Student: The target is Rpo4, a subunit of the archaeal RNA polymerase: MSEKAIVEVKPITMYEAKKILSEAITEIGEPLYGQKICLDYLNKFAKLSPEEGKKIVEKVLEVNDKIRPEVAVKVSDLLPMDEEDVKIIFAKERVILDREEINMIVEICALYLR
The starting minibinder, 66 residues long, is: QNWLPGYERMSRFLAAVLQKTVGEPVIGAVTAEELEEALEEFEEEFEEEALEEAMEDLEEYFARKQ

A model of the two together, with the target as the first chain:
């Protein structure tokens, strides 16, 4: 059983969210309006498996220990292809990645591009 | 660059929908503070037109990956 407070928030990828939402809606039957919009969004953009997304998150976190899990999830969801997009994702973060670290993130994502 | 704000909007919406659907605090790429804010402002912040614009911005972003 989860704890009483909302302190056990776990960031998940859109690929895992797609699995969770799809399973929950199958049990309920007819999706509510907001659930339908989310499924449309996830069907359009969530192309990897939950396992692939999780692996990307794990690899990104290994690049620099100051990378926040929520940002590693953004990387997994967005799959940035170049240094510019990685810089945009990290622009508001306190961590400052050097060029080699940015390139490592680009190369991690490149392994999963179709 | 509208794709990141669009992604963040969709992520907040998704987190709020997941919370309401499964009843546990499982969120995407948002913080606990962002989830709480999204749940408090759900009806106004998540108007259909704004969500459609976010998805269009993301569609353009992902199209560049070809």
């Amino acid at each position: 059983m989860s704890e009483k407070a909302i302190v056990e928030v776990k960031p998940i990828t859109m690929y895992e969210a797609k699995k969770i939402l799809s399973e929950a809606i199958t049990e309920i039957g007819e999706p509510l309006y907001g659930q339908k919009i989310c499924l449309d969004y996830l069907n359009k953009f969530a192309k990897l498996s939950p396992e692939e997304g999780k692996k990307i998150v794990e690899k990104v976190l290994e690049v620099n220990d100051k990378i926040r899990p929520e940002v590693a999830v953004k990387v997994s969801d967005l799959l940035p292809m170049d240094e510019e997009d990685v810089k945009i994702i990290f622009a508001k973060e306190r961590v400052i990645l050097d060029r080699e670290e940015i390139n490592m993130i680009v190369e991690i994502c490149a392994l999963y591009l179709r | 660059q509208n794709w990141l704000p669009g992604y963040e909007r969709m992520s907040r919406f998704l987190a709020a929908v997941l919370q309401k659907t499964v009843g546990e605090p499982v969120i995407g790429a948002v913080t606990a503070e962002e989830l709480e804010e999204a749940l408090e402002e759900f009806e106004e912040e998540f108007e259909e037109e704004a969500l459609e614009e976010a998805m269009e911005d993301l569609e353009e972003y992902f199209a560049r990956k070809q």
Where on the target does it sit?

Tutor: On a surface built from several helices and a loop. The binder's helix 1 runs past the target's I88, L78, D77, C38 and L21. Its loop from P25 to T31 lies beside the target's V9, K10 and I12, and its helix 3 covers Y41, F45 and L78. Much of this surface is greasy, with charged residues such as K74, D77 and D85 among the hydrophobic ones. Both the structures and the binding outcomes we discuss are computed predictions, with no experiment behind them.

Student: Take A29G with V30L, both in that loop. What do the old residues do?

Tutor: A29 rests against the target's V73 and K74, while V30 only grazes E70. Predicted binding is unchanged, so the starting design remains the best design so far. G29 and L30 both make only slight contact, L30 now reaching toward V9 as well. Probably neither side chain contributes much here, so altering its size matters little.

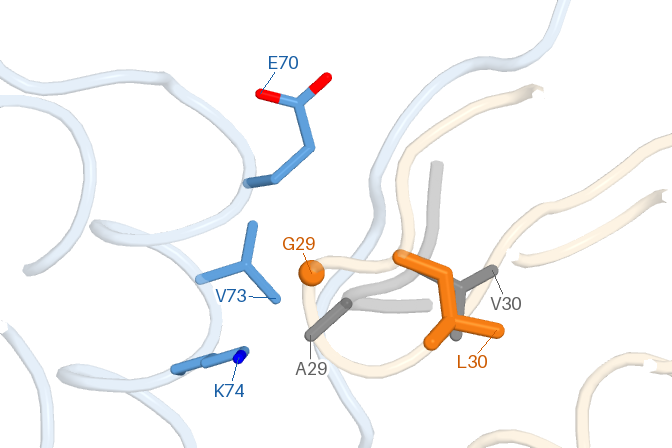
A29G and V30L near the target's E70, V73 and K74, with the old side chains in gray, the new ones in orange and the target's residues in blue. Here and below, any dashes link polar atoms that lie close in one sampled model; only those that persist from model to model count as bonds in the text.

Student: Next, L14F in helix 1 and Y61W in helix 3. What is at stake?

Tutor: L14 sits against the target's C38 and L42. Y61 lies on L78 and hydrogen-bonds to that residue's backbone. With both mutations, predicted binding is reduced, and neither is kept. Oddly, the new residues touch more: F14 adds A17, and W61 keeps its hydrogen bond while adding P80 and D85. But neighbours in helix 3 lose contacts, including L51 with I37 and F62 with L78. Perhaps the larger rings disturb the packing around them, though the pair can't be separated.

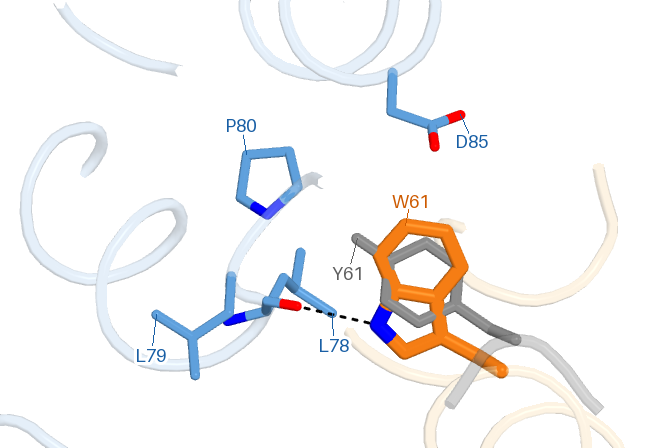
Y61W beside the target's L78, L79, P80 and D85.

Student: What about V30L again, this time with L35F in helix 2?

Tutor: V30 has its slight contact with the target's E70, and L35 has no lasting contact with the target at all. Computed binding stays level, and the best design so far stands. L30 still only grazes E70 and F35 still touches nothing steadily, so there is little at the interface for either mutation to change.

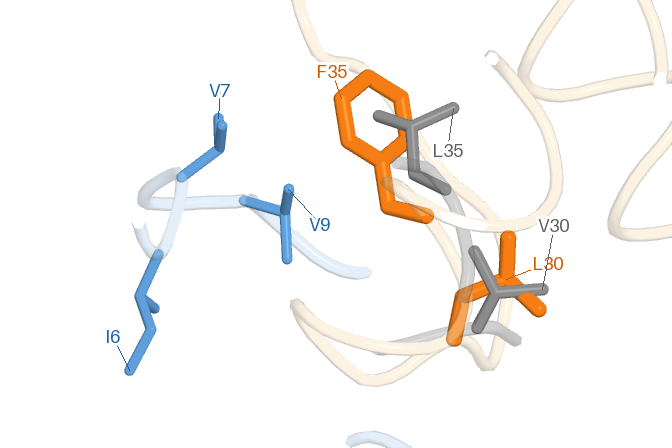
V30L and L35F, with the target's I6, V7 and V9.

Student: Then P25V with A29G. P25 opens the loop, doesn't it?

Tutor: Yes, and it leans on the target's I6 and V9, while A29 covers V73 and K74. Again there is no predicted change, and the mutations are not carried forward. V25 moves its contact to I12, and G29 pairs backbone to backbone with E70. One hydrophobic contact seems to stand in for another.

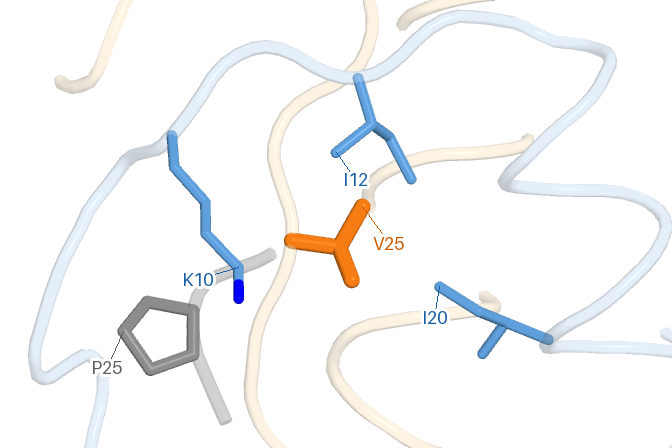
P25V near the target's K10, I12 and I20, with the old binder laid onto the new pose.

Student: Now Q1W, at the very start of the chain, and Y61R in helix 3. Arginine could meet an acid there.

Tutor: Q1 lies against the target's I88, and Y61 has its contact and hydrogen bond at L78. R61 does meet the acid, forming a salt bridge with D85 and keeping the hydrogen bond to L78's backbone. Even so, the pair is predicted to diminish binding, and we keep the previous best. W1 only brushes I88, and K65 loses its hydrogen bond to the backbone of L79. Those losses may outweigh the salt bridge, but the contacts don't settle it.

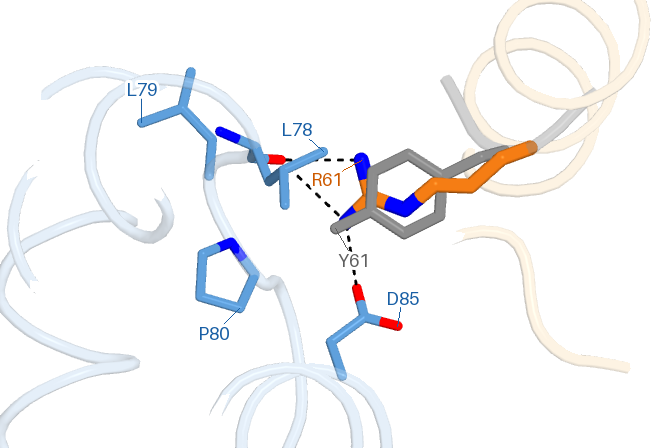
Y61R beside the target's L78, L79, P80 and D85.

Student: L14A and I27A both shrink a side chain. What do the originals hold?

Tutor: L14 holds the target's C38 and L42. I27 rests on V9, and its backbone pairs with K10 and I12. Together the mutations are predicted to boost binding, so both are carried forward. A14 makes only light contact with C38 and Y41, but A27 keeps both backbone hydrogen bonds. Nearby, V17 gains L21 and L18 gains I20. Smaller side chains may let helix 1 settle more closely, though we can't say which mutation matters.

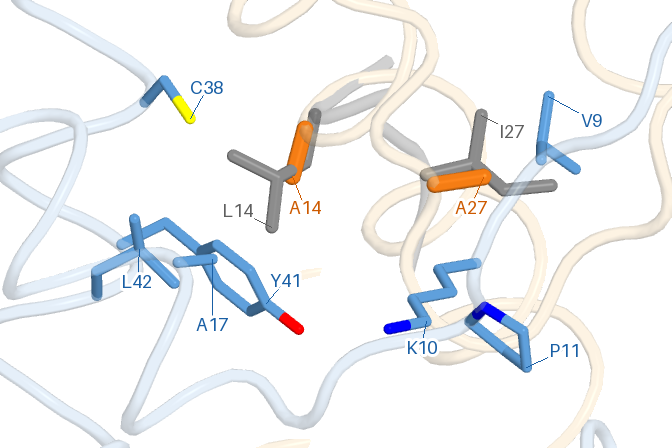
I27A and L14A, with the target's V9, K10, P11, A17, C38, Y41 and L42.

Student: On that design, consider M10I in helix 1 and G28E in the loop.

Tutor: M10 packs against the target's Y41, and G28 has only faint contact with P11, I12 and V73. Computed binding goes down, and neither mutation stays. I10 still covers Y41. E28 reaches M14 and hydrogen-bonds to Y41, but its negative charge ends up close to D77, also negative. That repulsion is a plausible cost, although M10I came along too.

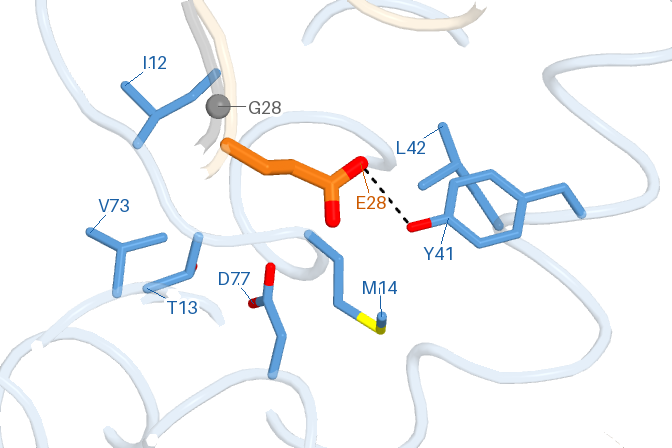
G28E among the target's I12, T13, M14, Y41, L42, V73 and D77.

Student: And Y7W in helix 1 with V26I in the loop?

Tutor: Y7 touches the target's K74, D77 and L78 and hydrogen-bonds to D77; V26 sits on I12. Predicted binding is reduced, and the best design so far is untouched. W7 keeps K74 and L78 but loses D77, probably because tryptophan lacks tyrosine's hydroxyl group. I26 still covers I12, so its part is unclear.

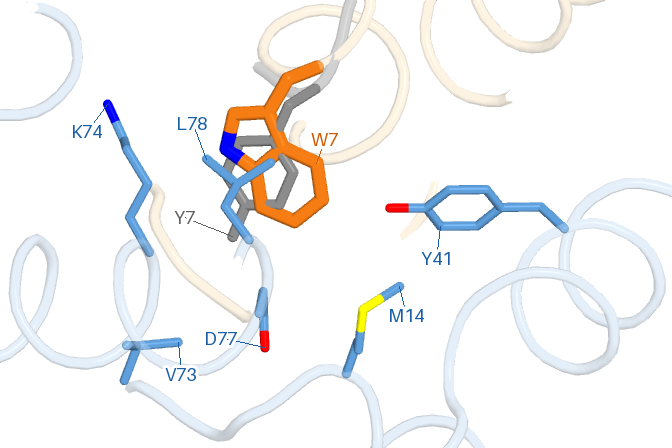
Y7W near the target's M14, Y41, V73, K74, D77 and L78.

Student: L4N and L58H each put a polar group where a leucine was. What did the leucines touch?

Tutor: L4, in helix 1, lies on the target's I88, and L58, in helix 3, lies on F45. The pair is predicted to diminish binding by a large margin, and it is dropped. N4 loses I88 and only skims L78, while H58 still covers F45 and adds Y41. W3 also loses its contacts with D85 and I89. Asparagine is a poor match for a greasy residue like I88, which may explain part of the drop.

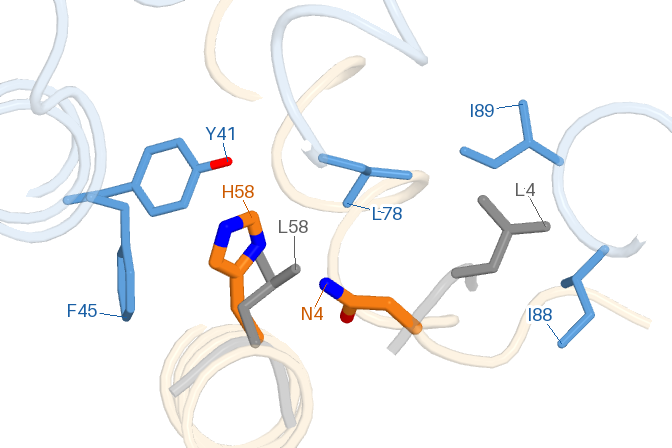
L58H and L4N, with the target's Y41, F45, L78, I88 and I89.

Student: Two more in helix 1: A14G and L18W.

Tutor: A14 has light contact with the target's C38 and Y41, and L18 fits among A17, I20 and L21. With these mutations computed binding falls, so A14 and L18 remain. G14 still only grazes C38. W18 keeps I20 and picks up I12, but gives up A17 and L21. Tryptophan may simply be too large for the place leucine fills.

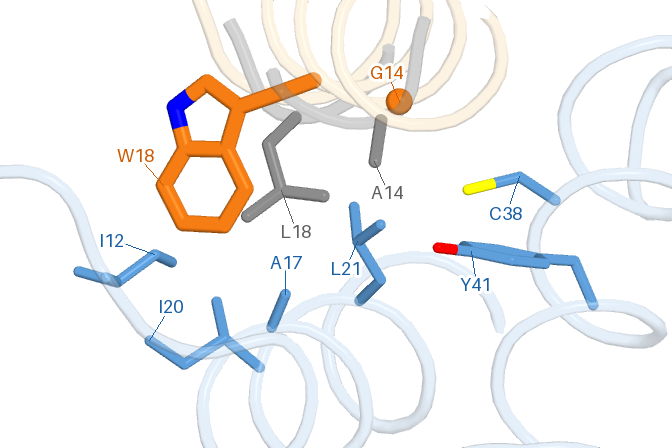
L18W and A14G near the target's I12, A17, I20, L21, C38 and Y41.

Student: Now V26L, with E45G in the loop before helix 3.

Tutor: V26 rests on the target's I12, and E45 has no steady contact with the target. Predicted binding is improved, and both mutations join the best design so far. L26 reaches K10 and I20 as well as I12, as a longer hydrophobic side chain might. G45 touches nothing on the target, but it could affect the binder's own shape, so credit stays shared.

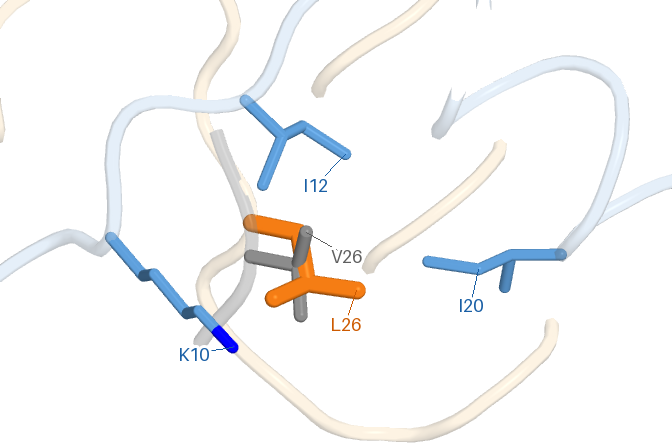
V26L against the target's K10, I12 and I20.

Student: F13M in helix 1, and position 28 again, this time G28Q?

Tutor: F13 covers the target's G34, I37 and C38, while G28 has its faint contacts with P11, I12 and V73. The pair is predicted to boost binding, and both mutations are kept. M13 holds I37 and C38 and adds Y41. Q28 packs against M14 and Y41 and hydrogen-bonds to both Y41 and D77. Glutamine is polar but uncharged, so it can sit beside D77 without the repulsion glutamate would face. How much M13 adds is unknown.

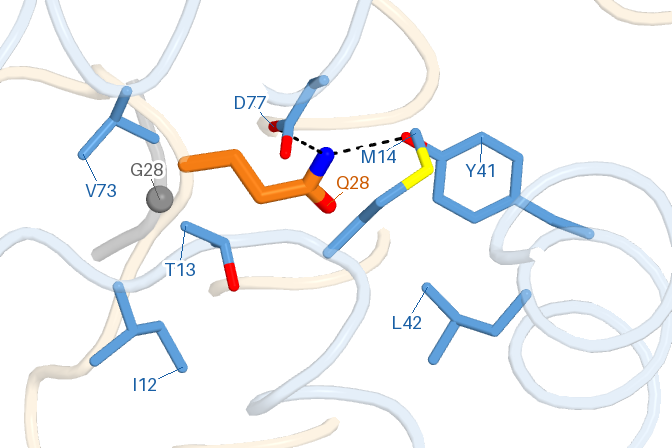
G28Q among the target's I12, T13, M14, Y41, L42, V73 and D77.

Student: What if leucine returns at 14, as A14L, along with A29G?

Tutor: A14 barely meets the target's C38 and Y41, and A29 now lies against E70. Predicted binding is unchanged, so the current design stands. L14 regains C38 and L42, but V17 loses L21 and L18 loses A17. Gains and losses seem to cancel, and G29 again makes only slight contact.

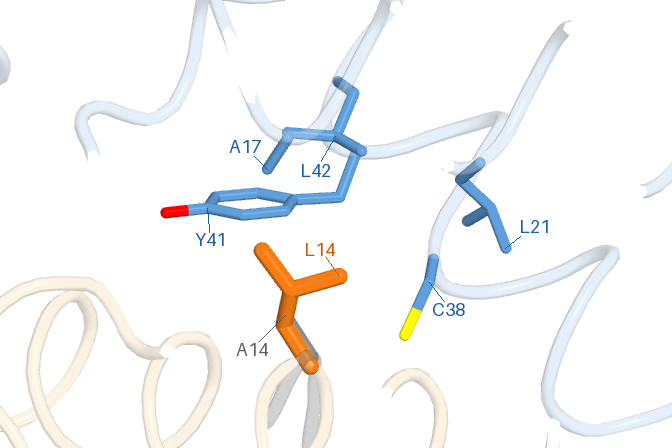
A14L near the target's A17, L21, C38, Y41 and L42.

Student: L26V and A27I would restore the starting residues at both positions. What do L26 and A27 hold now?

Tutor: L26 packs on the target's K10 and I12, and A27 pairs through its backbone with the same two residues. Computed binding goes down, and L26 and A27 stay. V26 reaches only I12, and I27 loses both backbone hydrogen bonds, keeping just light contact. A bulkier side chain at 27 may crowd the strand-like pairing there, but I27 made those bonds in the starting design, so the surroundings must matter too.

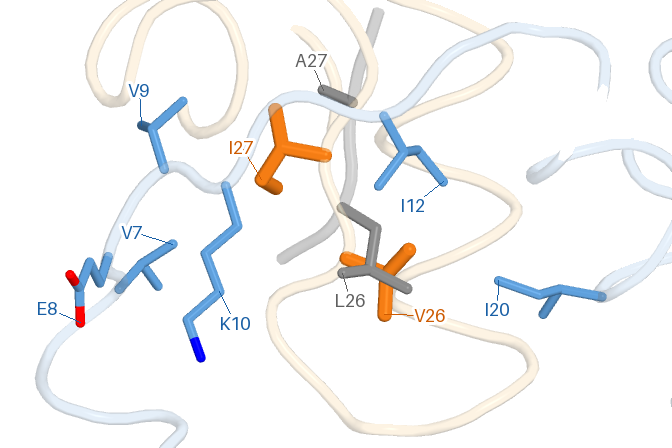
A27I and L26V beside the target's V7, E8, V9, K10, I12 and I20.

Student: M13I with Q28K: does a positive charge suit the spot near D77?

Tutor: M13 covers the target's I37, C38 and Y41; Q28 touches M14 and Y41 and hydrogen-bonds to Y41 and D77. K28 does form a salt bridge with D77, yet predicted binding is reduced, and the pair is discarded. K28 loses Y41, and I13 has no steady contact left. Losing methionine's longer reach may cost more than the salt bridge returns.

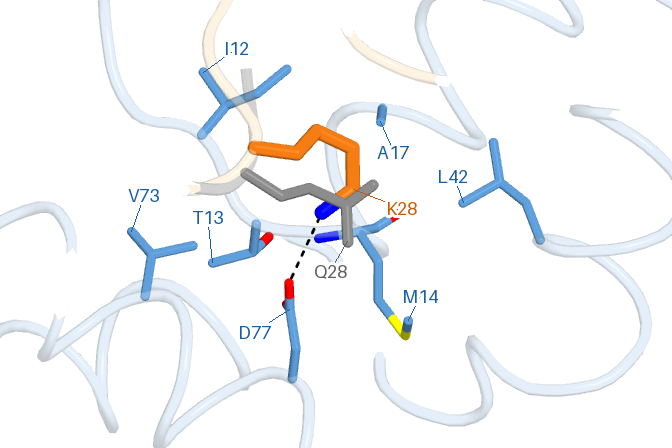
Q28K near the target's I12, T13, M14, A17, L42, V73 and D77.

Student: And S11T in helix 1 with Q28R?

Tutor: S11 only grazes the target's Y41, while Q28 has the contacts we just listed. This pair, too, is predicted to diminish binding, so S11 and Q28 remain. T11 touches nothing steadily. R28 leaves M14, Y41 and D77 for faint contact with K10 and P11, and a positive side chain has little to gain beside K10.

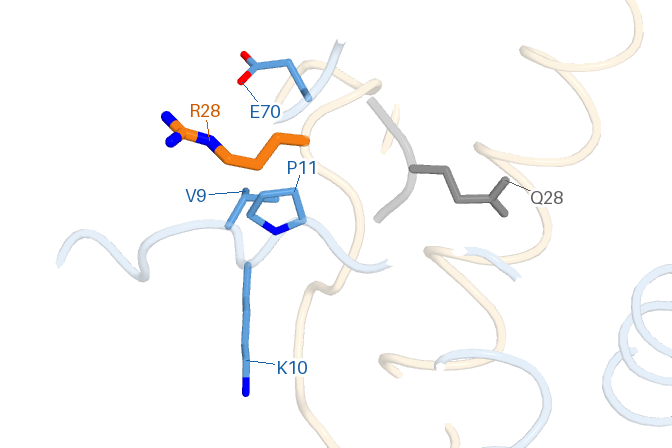
Q28R near the target's V9, K10, P11 and E70, with the old binder laid onto the new pose.

Student: Last pair: Q1L at the start of the chain and L26D in the loop.

Tutor: Q1 lies on the target's I88, and L26 on K10 and I12. Computed binding drops sharply, and neither mutation is kept. L1 still covers I88, but D26 has no steady contact, and the binder's modelled position shifts, with W3 losing L78, D85 and I88. A charged aspartate is a poor replacement for leucine beside I12, which probably contributes.

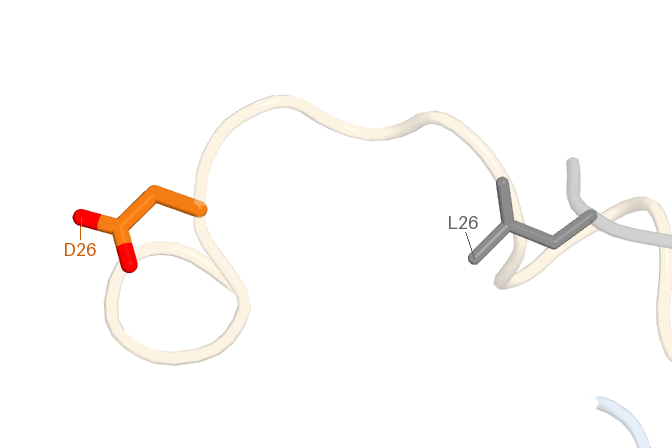
L26D, with the old binder laid onto the new pose and no target residue close enough to be drawn.

Student: So which design comes out on top?

Tutor: The one carrying L14A, I27A, V26L, E45G, F13M and G28Q. Its predicted binding is far above the starting design's: QNWLPGYERMSRMAAAVLQKTVGEPLAQAVTAEELEEALEEFEEGFEEEALEEAMEDLEEYFARKQ

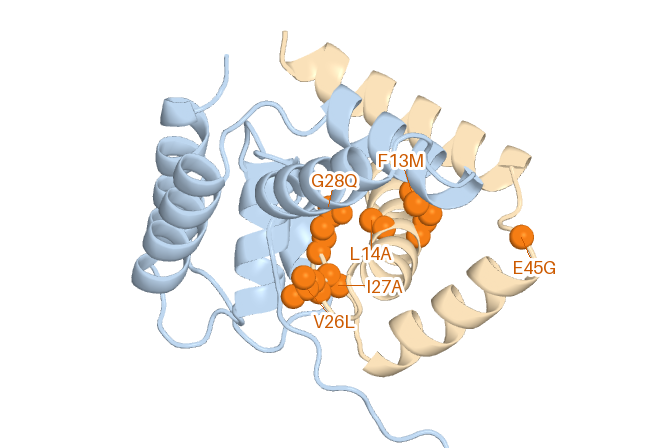
The whole final complex, with the target in pale blue, the binder in pale orange and the side chains that differ from the start as orange spheres.

Student: What does this target want from a binder, then?

Tutor: The predictions favor hydrophobic side chains over its greasy patches: L4 on the target's I88, L18 among A17, I20 and L21, and L26 on K10 and I12. Polar N4 and charged D26 both appear in pairs that fall far, and the oversized W18 in one that falls plainly. At 26, leucine is favored over valine, isoleucine and aspartate, though always alongside another mutation. At 13, flexible methionine is in the best design, with the same caution.

Position 28 seems to want a polar, uncharged side chain that can hydrogen-bond to the target's Y41 and D77. Glutamine does this, while the pairs containing glutamate, lysine or arginine all do worse, so opposite charge alone isn't enough. Tyrosine is favored at 7, where it bonds to D77, and at 61, where it bonds to L78's backbone; the replacements tried there come with reduced predicted binding.

Alanine at 27 goes with intact backbone pairing to K10 and I12. Position 14 is less clear: alanine arrives with an improvement, but returning to leucine later changes nothing. Positions 29 and 30 tolerate the small changes tried. The thing to avoid is trading a well-fitted contact for sheer bulk or a single new salt bridge. Since every design changes two residues at once, these remain leads to test one mutation at a time.